# Reshaping a nanobody against a ribonuclease P protein

The target was the ribonuclease P protein component from a Chloroflexota bacterium.

Target sequence: MPAFPTLRRRADFEAVVRSGSVSATRLLVLRARRTEGPTTRIGLATPASLGGAVERNRVRRRMRELVRARHGEMGAGWDLLMIMKPAAAAATYAELGAVLDSALARAGVLGE

Starting nanobody, numbered sequentially along the chain: EVQLVESGGGLVQAGGSLRLSCVASGITVDSTALAWYRQPPGNERDWVATITRRLIVYADSVKGRFTVSRDNAKNTLYLQMNSLEPEDTATYYCWDQRNYIWGQGTLVTVSS

Predicted complex (target, then binder):
């Protein structure tokens, strides 16, 4: 079963960075851009400042699961970029979920 | 058509409490994400809180003092505001994220 639509094109990433709203938390920054598309697409960045490849992959895996569980609550027509901060490497799963919810709510992405 | 009508604003002394109401029509209050926003005099609109079927999320500035709830029988969203401060002075708006509908707002003035 597919998890959720993703940002794939460099131009789409750049558009979100350039013109997306910003909702910053301790563990992640969410950039959110309205689109006219039928779905909400997600980009997830785990920068080198987060740690080594094993730790970055662990954070990415946990965030993908958290996003998957919430994707049905997101409205259509968003491009989202989630940029993980170094503190995310030490965060619990529950903490990551809570800050994700706060960022989505503040950005106005939750519609259902 | 979707309509949101806020009420319950007024003048209150610092430390006091006030409950705002947002009566909805054209939607049910439990079927969409709803939010409270506020616009302080001379400033931009600030997010206050969001309620969905799964969660309620508050801005850091109001956590512990404000509570969102809803009454499905009256199709009404509430904002209970306790421990009010002069900085809480603003016009408060109810927002339907899915339909992009704002209420007309209700003014809260908190005096020292």
């Amino acid at each position: 079963m597919p998890a959720f639509p993703t940002l794939r094109r460099r131009a789409d990433f750049e558009a979100v960075v350039r013109s997306g709203s910003v909702s910053a938390t301790r563990l992640l920054v969410l950039r959110a851009r309205r689109t006219e598309g039928p779905t909400t697409r997600i980009g997830l960045a785990t920068p080198a400042s987060l740690g080594g490849a094993v730790e970055r992959n662990r954070v990415r895996r946990r965030m993908r699961e958290l996003v998957r569980a919430r994707h049905g609550e997101m409205g259509a027509g968003w491009d989202l970029l989630m940029i993980m901060k170094p503190a995310a490497a030490a965060a619990t799963y529950a903490e990551l979920g809570a800050v994700l919810d706060s960022a989505l709510a503040r950005a106005g992405v939750l519609g259902e | 058509e979707v309509q949101l009508v806020e009420s319950g604003g007024g003048l209150v002394q610092a430390g006091g409490s006030l409950r705002l109401s947002c009566v909805a029509s054209g939607i049910t209050v439990d079927s969409t994400a709803l939010a409270w926003y506020r616009q302080p005099p001379g400033n931009e609109r600030d997010w206050v809180a969001t309620i969905t079927r799964r969660l309620i999320v508050y801005a850091d500035s109001v956590k512990g003092r404000f509570t969102v709830s809803r009454d499905n029988a009256k199709n009404t969203l509430y904002l209970q505001m306790n421990s009010l401060e002069p900085e809480d002075t603003a016009t408060y708006y109810c927002w339907d994220q899915r339909n992009y509908i704002w209420g007309q707002g209700t003014l809260v003035t908190v005096s020292s």

All structures and changes in binding described here were predicted by computation, and none was measured.

## The CDR loops and their partners

The first variant combined V57Y in CDR2 with Y100Q in CDR3. V57 had rested against the target's helical residues S102 and A105, while Y100 had hydrogen-bonded to target R34, on a strand. The pair scored far below the parent sequence, meaning the best design so far, and was dropped. No reliable binding arrangement emerged. Tyrosine may have crowded the helix, or glutamine may have been a poor partner for target R34.

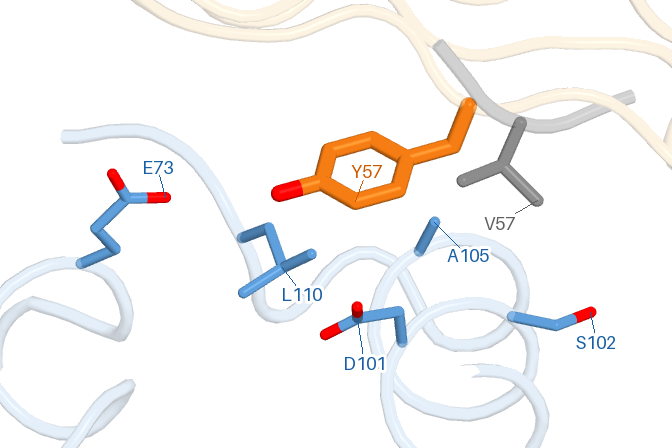
V57Y near target D101, S102 and A105, with the old side chain gray, the new one orange and target residues blue. Dashes in these pictures mark polar contacts in a single prediction; the discussion ignores those that don't recur across predictions.

Next came R54Y in CDR2 and R98Y in CDR3. R54 had formed salt bridges with target E73 and D101, whereas R98 only grazed the target's tail, G111 and E112. The result was a large predicted loss, with no dependable model of the complex. Removing two positive charges near acidic target residues was a plausible cause.

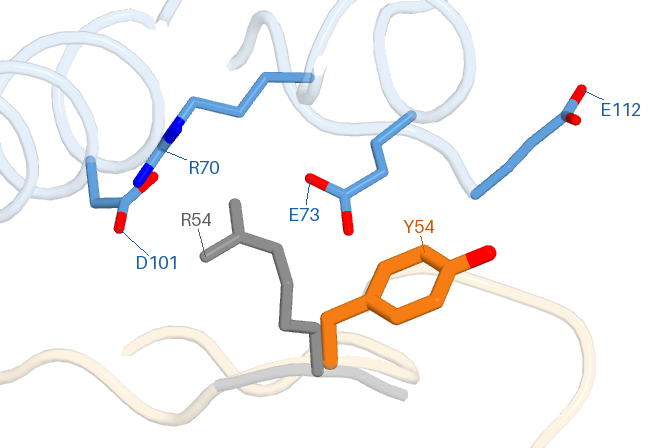
R54Y overlaid on the parent's pose, near target R70, E73 and D101.

A33S, T50V, T52V and Y100D spanned all three loops. In CDR1, A33 had shared a backbone hydrogen bond with target G111. In CDR2, T50 and T52 had touched target A105 and L110 respectively, and CDR3's Y100 had met target R34. This set was predicted to be very harmful. The nanobody could not be placed with certainty, so the contacts offered no culprit.

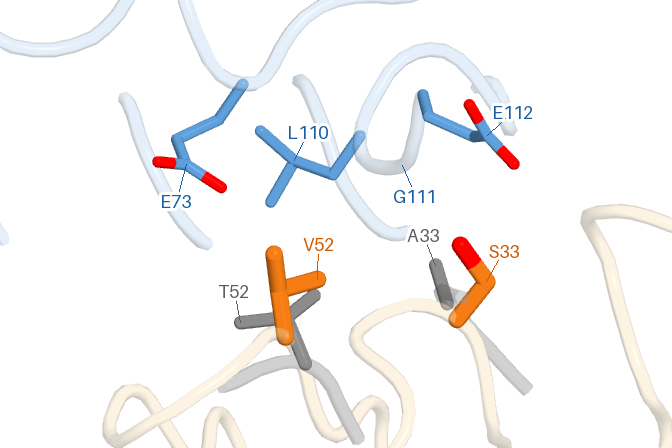
T52V and A33S beside target E73, L110, G111 and E112.

Another variant joined R54Y to V57L, Q97I and R98F. It altered R54's salt-bridging side chain, V57's contact with the target helix, the lightly engaged R98, and CDR3's Q97, which had hydrogen-bonded to the backbone of target G108. It scored far below the parent sequence and lacked a trustworthy pose. Trading so many polar groups for hydrophobic ones probably suited this charged surface poorly.

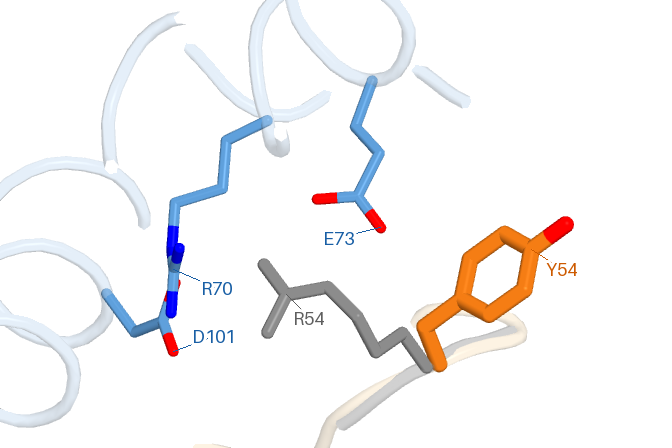
R54Y superimposed on the parent's pose, with target R70, E73 and D101.

T32V, A33Y, T52S and R54F followed. T32 and A33 had both hydrogen-bonded to the backbone of target G111, T52 had leaned on target L110, and R54 had bridged target E73 and D101. The predicted loss was large and the binding geometry unresolved. An aromatic ring at 54 cannot form salt bridges, though added bulk at 33 could also have been responsible.

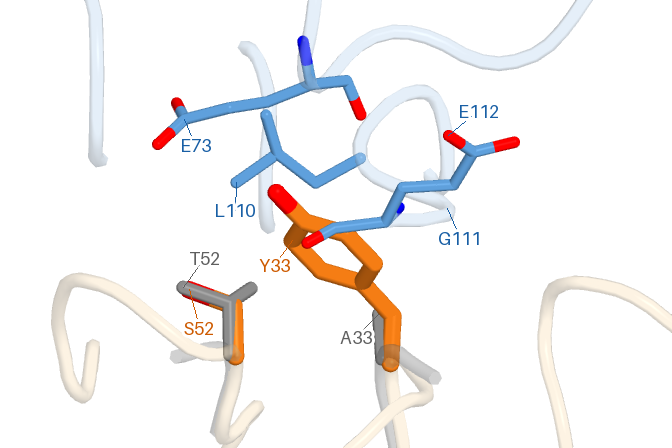
A33Y and T52S laid onto the parent's pose, near target L110 and G111.

## Charged residues around the site

R54K and L55R in CDR2 were tested with R98K and N99R in CDR3. R54 had paired with target E73 and D101, while L55 had set a hydrophobic side chain against that same aspartate. R98 had skimmed the target's tail, and N99 had no lasting partner. Together they gave a predicted gain and became the new parent sequence.

R55 took over both salt bridges, despite lying near the target's positive R70, and K54 simply rested on target E73. K98 paired with target E112, while R99 stayed unengaged. Elsewhere, binder D46 gained a salt bridge to target R106 and binder T52 a hydrogen bond to target E73, while binder T50 lost contact with target A105. Better charge pairing was the likely benefit, though no single replacement could be credited.

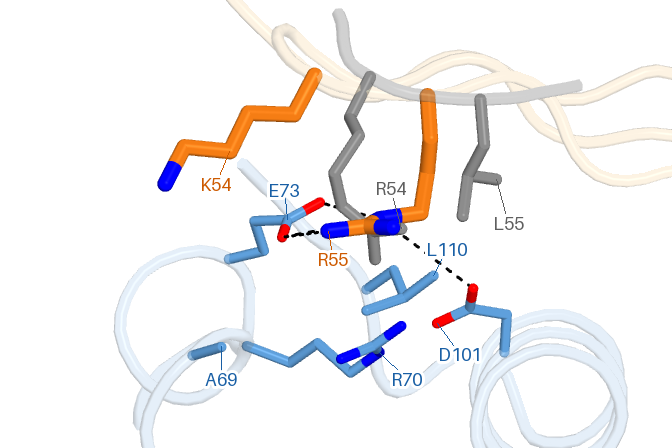
L55R and R54K with target R70, E73 and D101.

On that background came T32K, R55N, V57S and Q97L. T32 had only brushed target G111, R55 had held the two acids, V57 had covered target D101, S102 and A105, and Q97 had bonded to target G108. The combination was predicted to be strongly harmful and yielded no credible complex. Neutral asparagine and small, polar serine may have undone CDR2's ionic and nonpolar contacts at once.

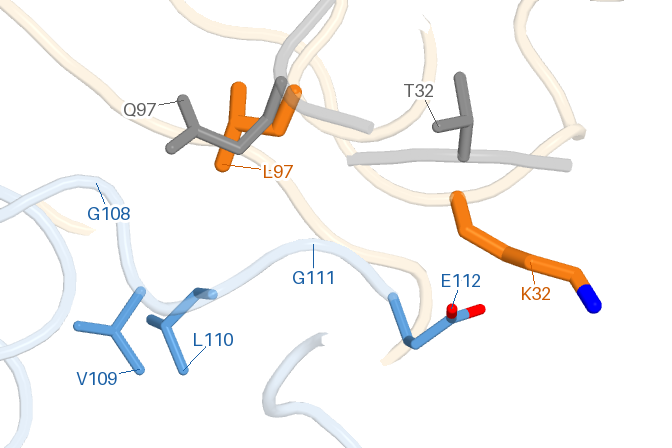
Q97L and T32K overlaid on the parent's pose, along target G108 to E112.

T32G and Y100R changed a threonine at the fringe of target G111 and the tyrosine hydrogen-bonded to target R34. This variant scored above the parent sequence, and both replacements were carried forward. G32 made only glancing contact with the tail. R100 lay against target R34 without the hydrogen bond, bringing like charges together. Arginines can stack through their flat ends, but these contacts did not clearly explain the gain.

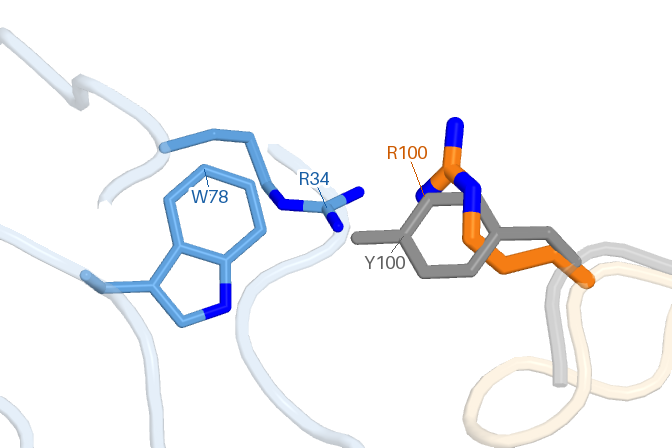
Y100R beside target R34 and W78.

## The target's tail and its surroundings

D30S altered a CDR1 residue with no stable target contact, and the accompanying Q97I replaced a glutamine that had bonded to target G108 and touched target G111. The pair was predicted to be harmless but no help, so the parent sequence stayed. I97 settled against target L110 and G111, while binder A33 and T52 lost their hydrogen bonds to the target. New hydrophobic contact may have roughly offset the missing polar interactions.

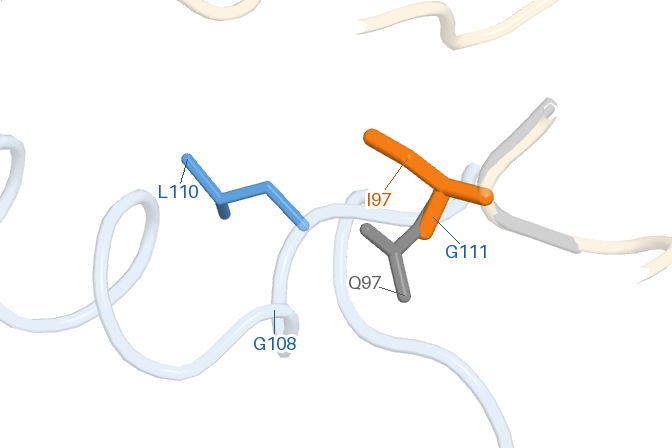
Q97I among target G108, L110 and G111.

The next variant carried A33Y, T52N, V57R and R100E. A33 had bonded to target G111 and T52 to target E73, with V57 on the target helix and R100 against target R34. A large predicted loss followed, and the pose was uncertain. Glutamate might have been expected to attract target R34, but any such benefit was perhaps outweighed by crowding at binder positions 33 and 57.

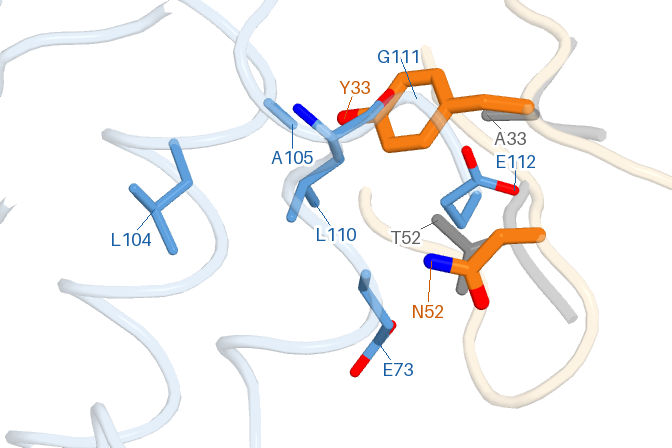
A33Y and T52N placed on the parent's pose, near target E73, A105, L110 and G111.

D30S, S31T and G32S changed a CDR1 stretch that scarcely reached the target, while K54R restored arginine where lysine had touched target E73. The variant scored about level with the parent sequence and was not kept. T31 and S32 only grazed target E112, and R54 touched target E73 without regaining its salt bridges. With R55 present, either basic residue seemed acceptable at 54.

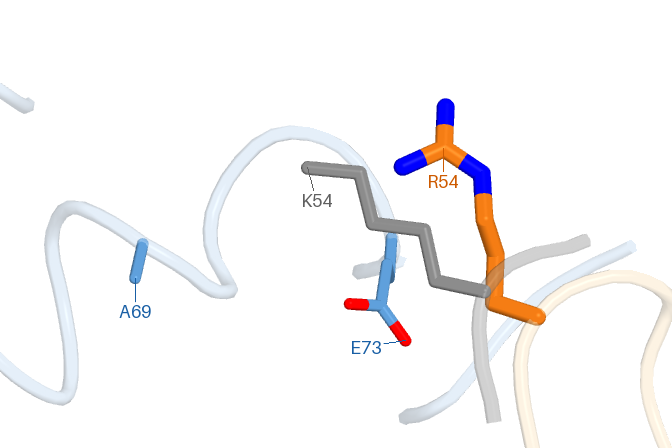
K54R next to target A69 and E73.

## The acidic patch and the neighboring loop

R55E and V57N replaced the arginine bridging target E73 and D101 and the valine lying over target D101, S102 and A105. They were predicted to be very harmful, leaving no convincing pose. A negative charge facing two carboxylates would probably be repelled, although the polar residue at 57 may have contributed.

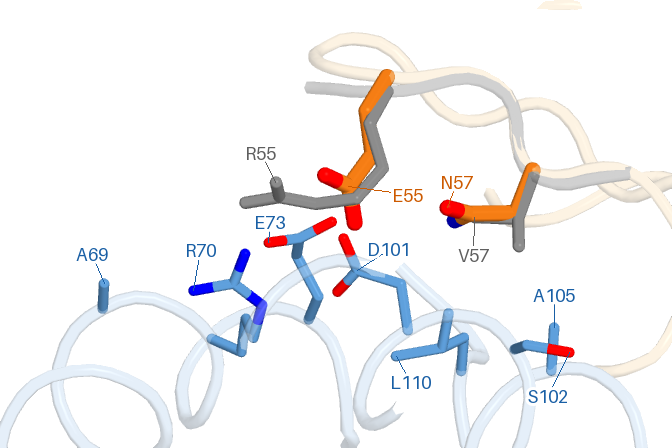
R55E and V57N overlaid on the parent's pose, with target E73, D101, S102 and A105.

V57T was then combined with Q97F, K98N and R100D. The old residues had met the target's helix, G108, E112 and R34, respectively. This variant scored far below the parent sequence, and its contacts could not be assigned reliably. Possible causes included losing K98's salt bridge and fitting a rigid ring against the target's tail.

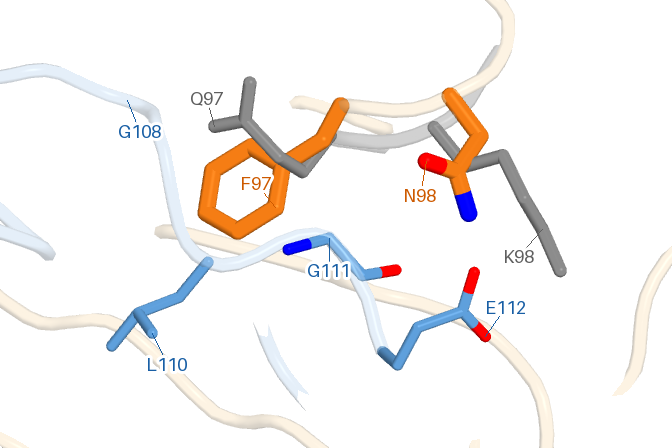
Q97F and K98N set on the parent's pose, beside target G108, L110, G111 and E112.

R55K kept the positive charge facing target E73 and D101, while A59Y enlarged a CDR2 residue that had just reached target R106. The outcome was a large predicted loss. K55 still formed both salt bridges and Y59 hardly engaged target R106. Binder R53 gained a salt bridge to target E112, but binder D46 lost its own to target R106, and binder T52 lost its bond to target E73. Arginine's broad, forked end may have mattered beyond its charge, although the tyrosine could not be ruled out.

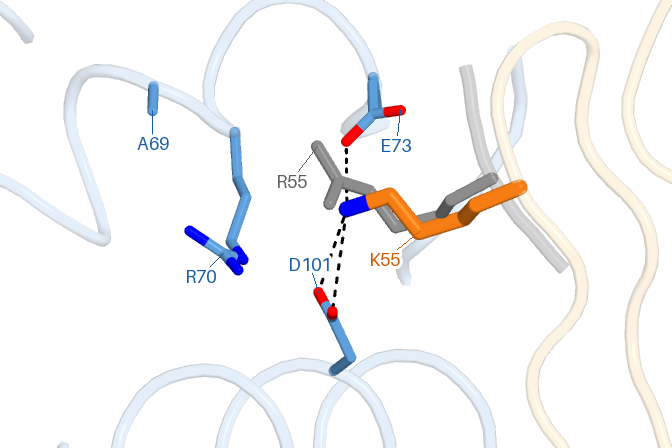
R55K with target R70, E73 and D101.

R53S and R55D both fell in CDR2, where R53 had shared a backbone hydrogen bond with target E112 and R55 had paired with target E73 and D101. The variant scored far below the parent sequence, with no well-defined complex. As with glutamate at 55, repulsion from the target's acids was a likely reason.

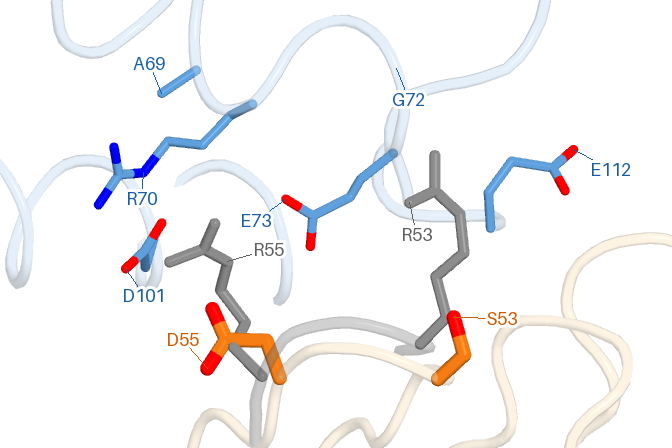
R55D and R53S superimposed on the parent's pose, near target E73, D101 and E112.

D30S and Q97I returned, now with G32S and R53K. D30 had lacked a steady partner, G32 had skimmed the tail, and R53 and Q97 had bonded to the backbones of target E112 and G108, respectively. The set was predicted to be helpful and became the parent sequence.

I97 again lay on target L110 and G111, S30 and S32 made no lasting contact, and K53 only brushed target E112. Binder R55 and K98 added close contact with their salt-bridge partners, target D101 and E112, while binder A33 and T52 lost their hydrogen bonds. Since D30S and Q97I alone had been neutral, G32S, R53K or both presumably tipped the balance, though their own contacts did not show how.

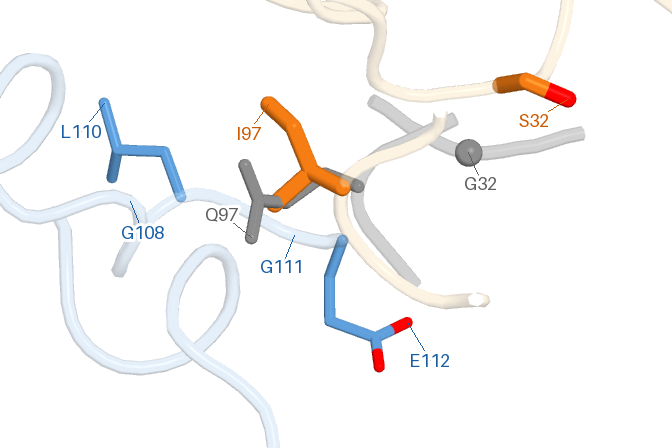
Q97I and G32S with target G108, L110, G111 and E112.

A33D and A59D put acids in place of two alanines, one against target G111 and the other at the edge of target R106. This brought a predicted loss, and neither was kept. D33 hydrogen-bonded to the backbone of target E112 and D59 formed a salt bridge with target R106. However, binder K98 lost its salt bridge and binder I97 its contact with target L110. The new bonds apparently did not repay the disturbance along the tail.

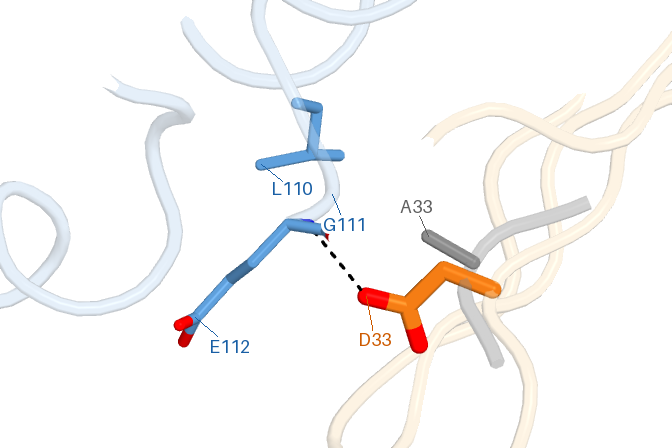
A33D beside target L110, G111 and E112.

R55T and A59Q changed the arginine paired with target E73 and D101 and the alanine near target R106. They were predicted to be strongly harmful and gave no reliable pose. Short, uncharged threonine probably could not span the two acids, though its effect was not separated from the glutamine's.

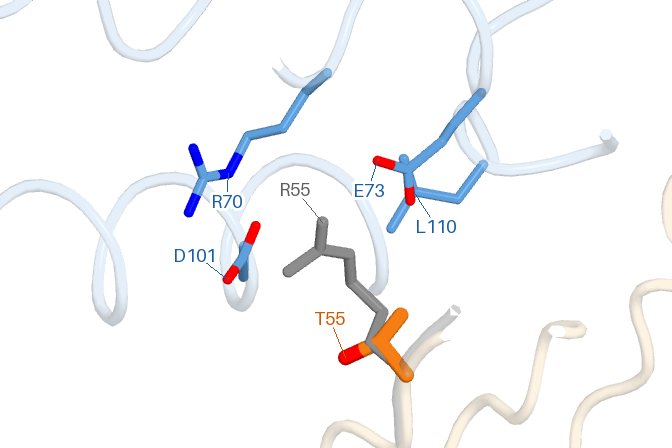
R55T laid onto the parent's pose, with target R70, E73 and D101.

## The interface as a whole

The best design was the parent sequence established by D30S, G32S, R53K and Q97I: EVQLVESGGGLVQAGGSLRLSCVASGITVSSSALAWYRQPPGNERDWVATITKKRIVYADSVKGRFTVSRDNAKNTLYLQMNSLEPEDTATYYCWDIKRRIWGQGTLVTVSS

Relative to the start, it carried D30S, T32S, R53K, R54K, L55R, Q97I, R98K, N99R and Y100R. It scored far above the starting nanobody, and its interface was modelled with confidence.

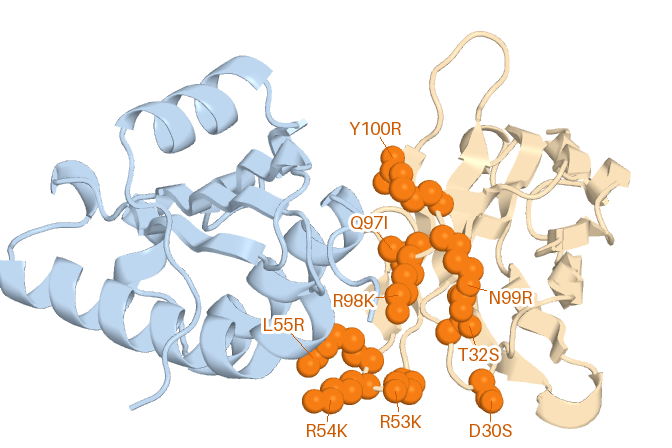
The whole final complex, with the target pale blue, the binder pale orange and side chains that differ from the start as orange spheres.

The predictions favored arginine at binder position 55, bridging target E73 and D101, with a basic neighbor at 54. On the target helix they favored a compact valine at 57, alongside binder T50 on target A105 and the framework's W47 on target A105 and R106. Along the tail, the preferred combination was a small alanine at 33 against target G111, isoleucine at 97 against target L110 and G111, and lysine at 98 paired with target E112. Glutamine also served at 97, and arginine at 100 was accepted despite the like charge of target R34.

The predictions disfavored variants that replaced binder R55, even with lysine, or changed A33, T52 or V57. The same held for aromatic residues at 54 or 98 and acids at 100. Because replacements always came in groups, these were patterns and not isolated effects. Overall, the models favored positive side chains long enough to reach the target's acids, with modestly sized nonpolar ones against its helix and tail.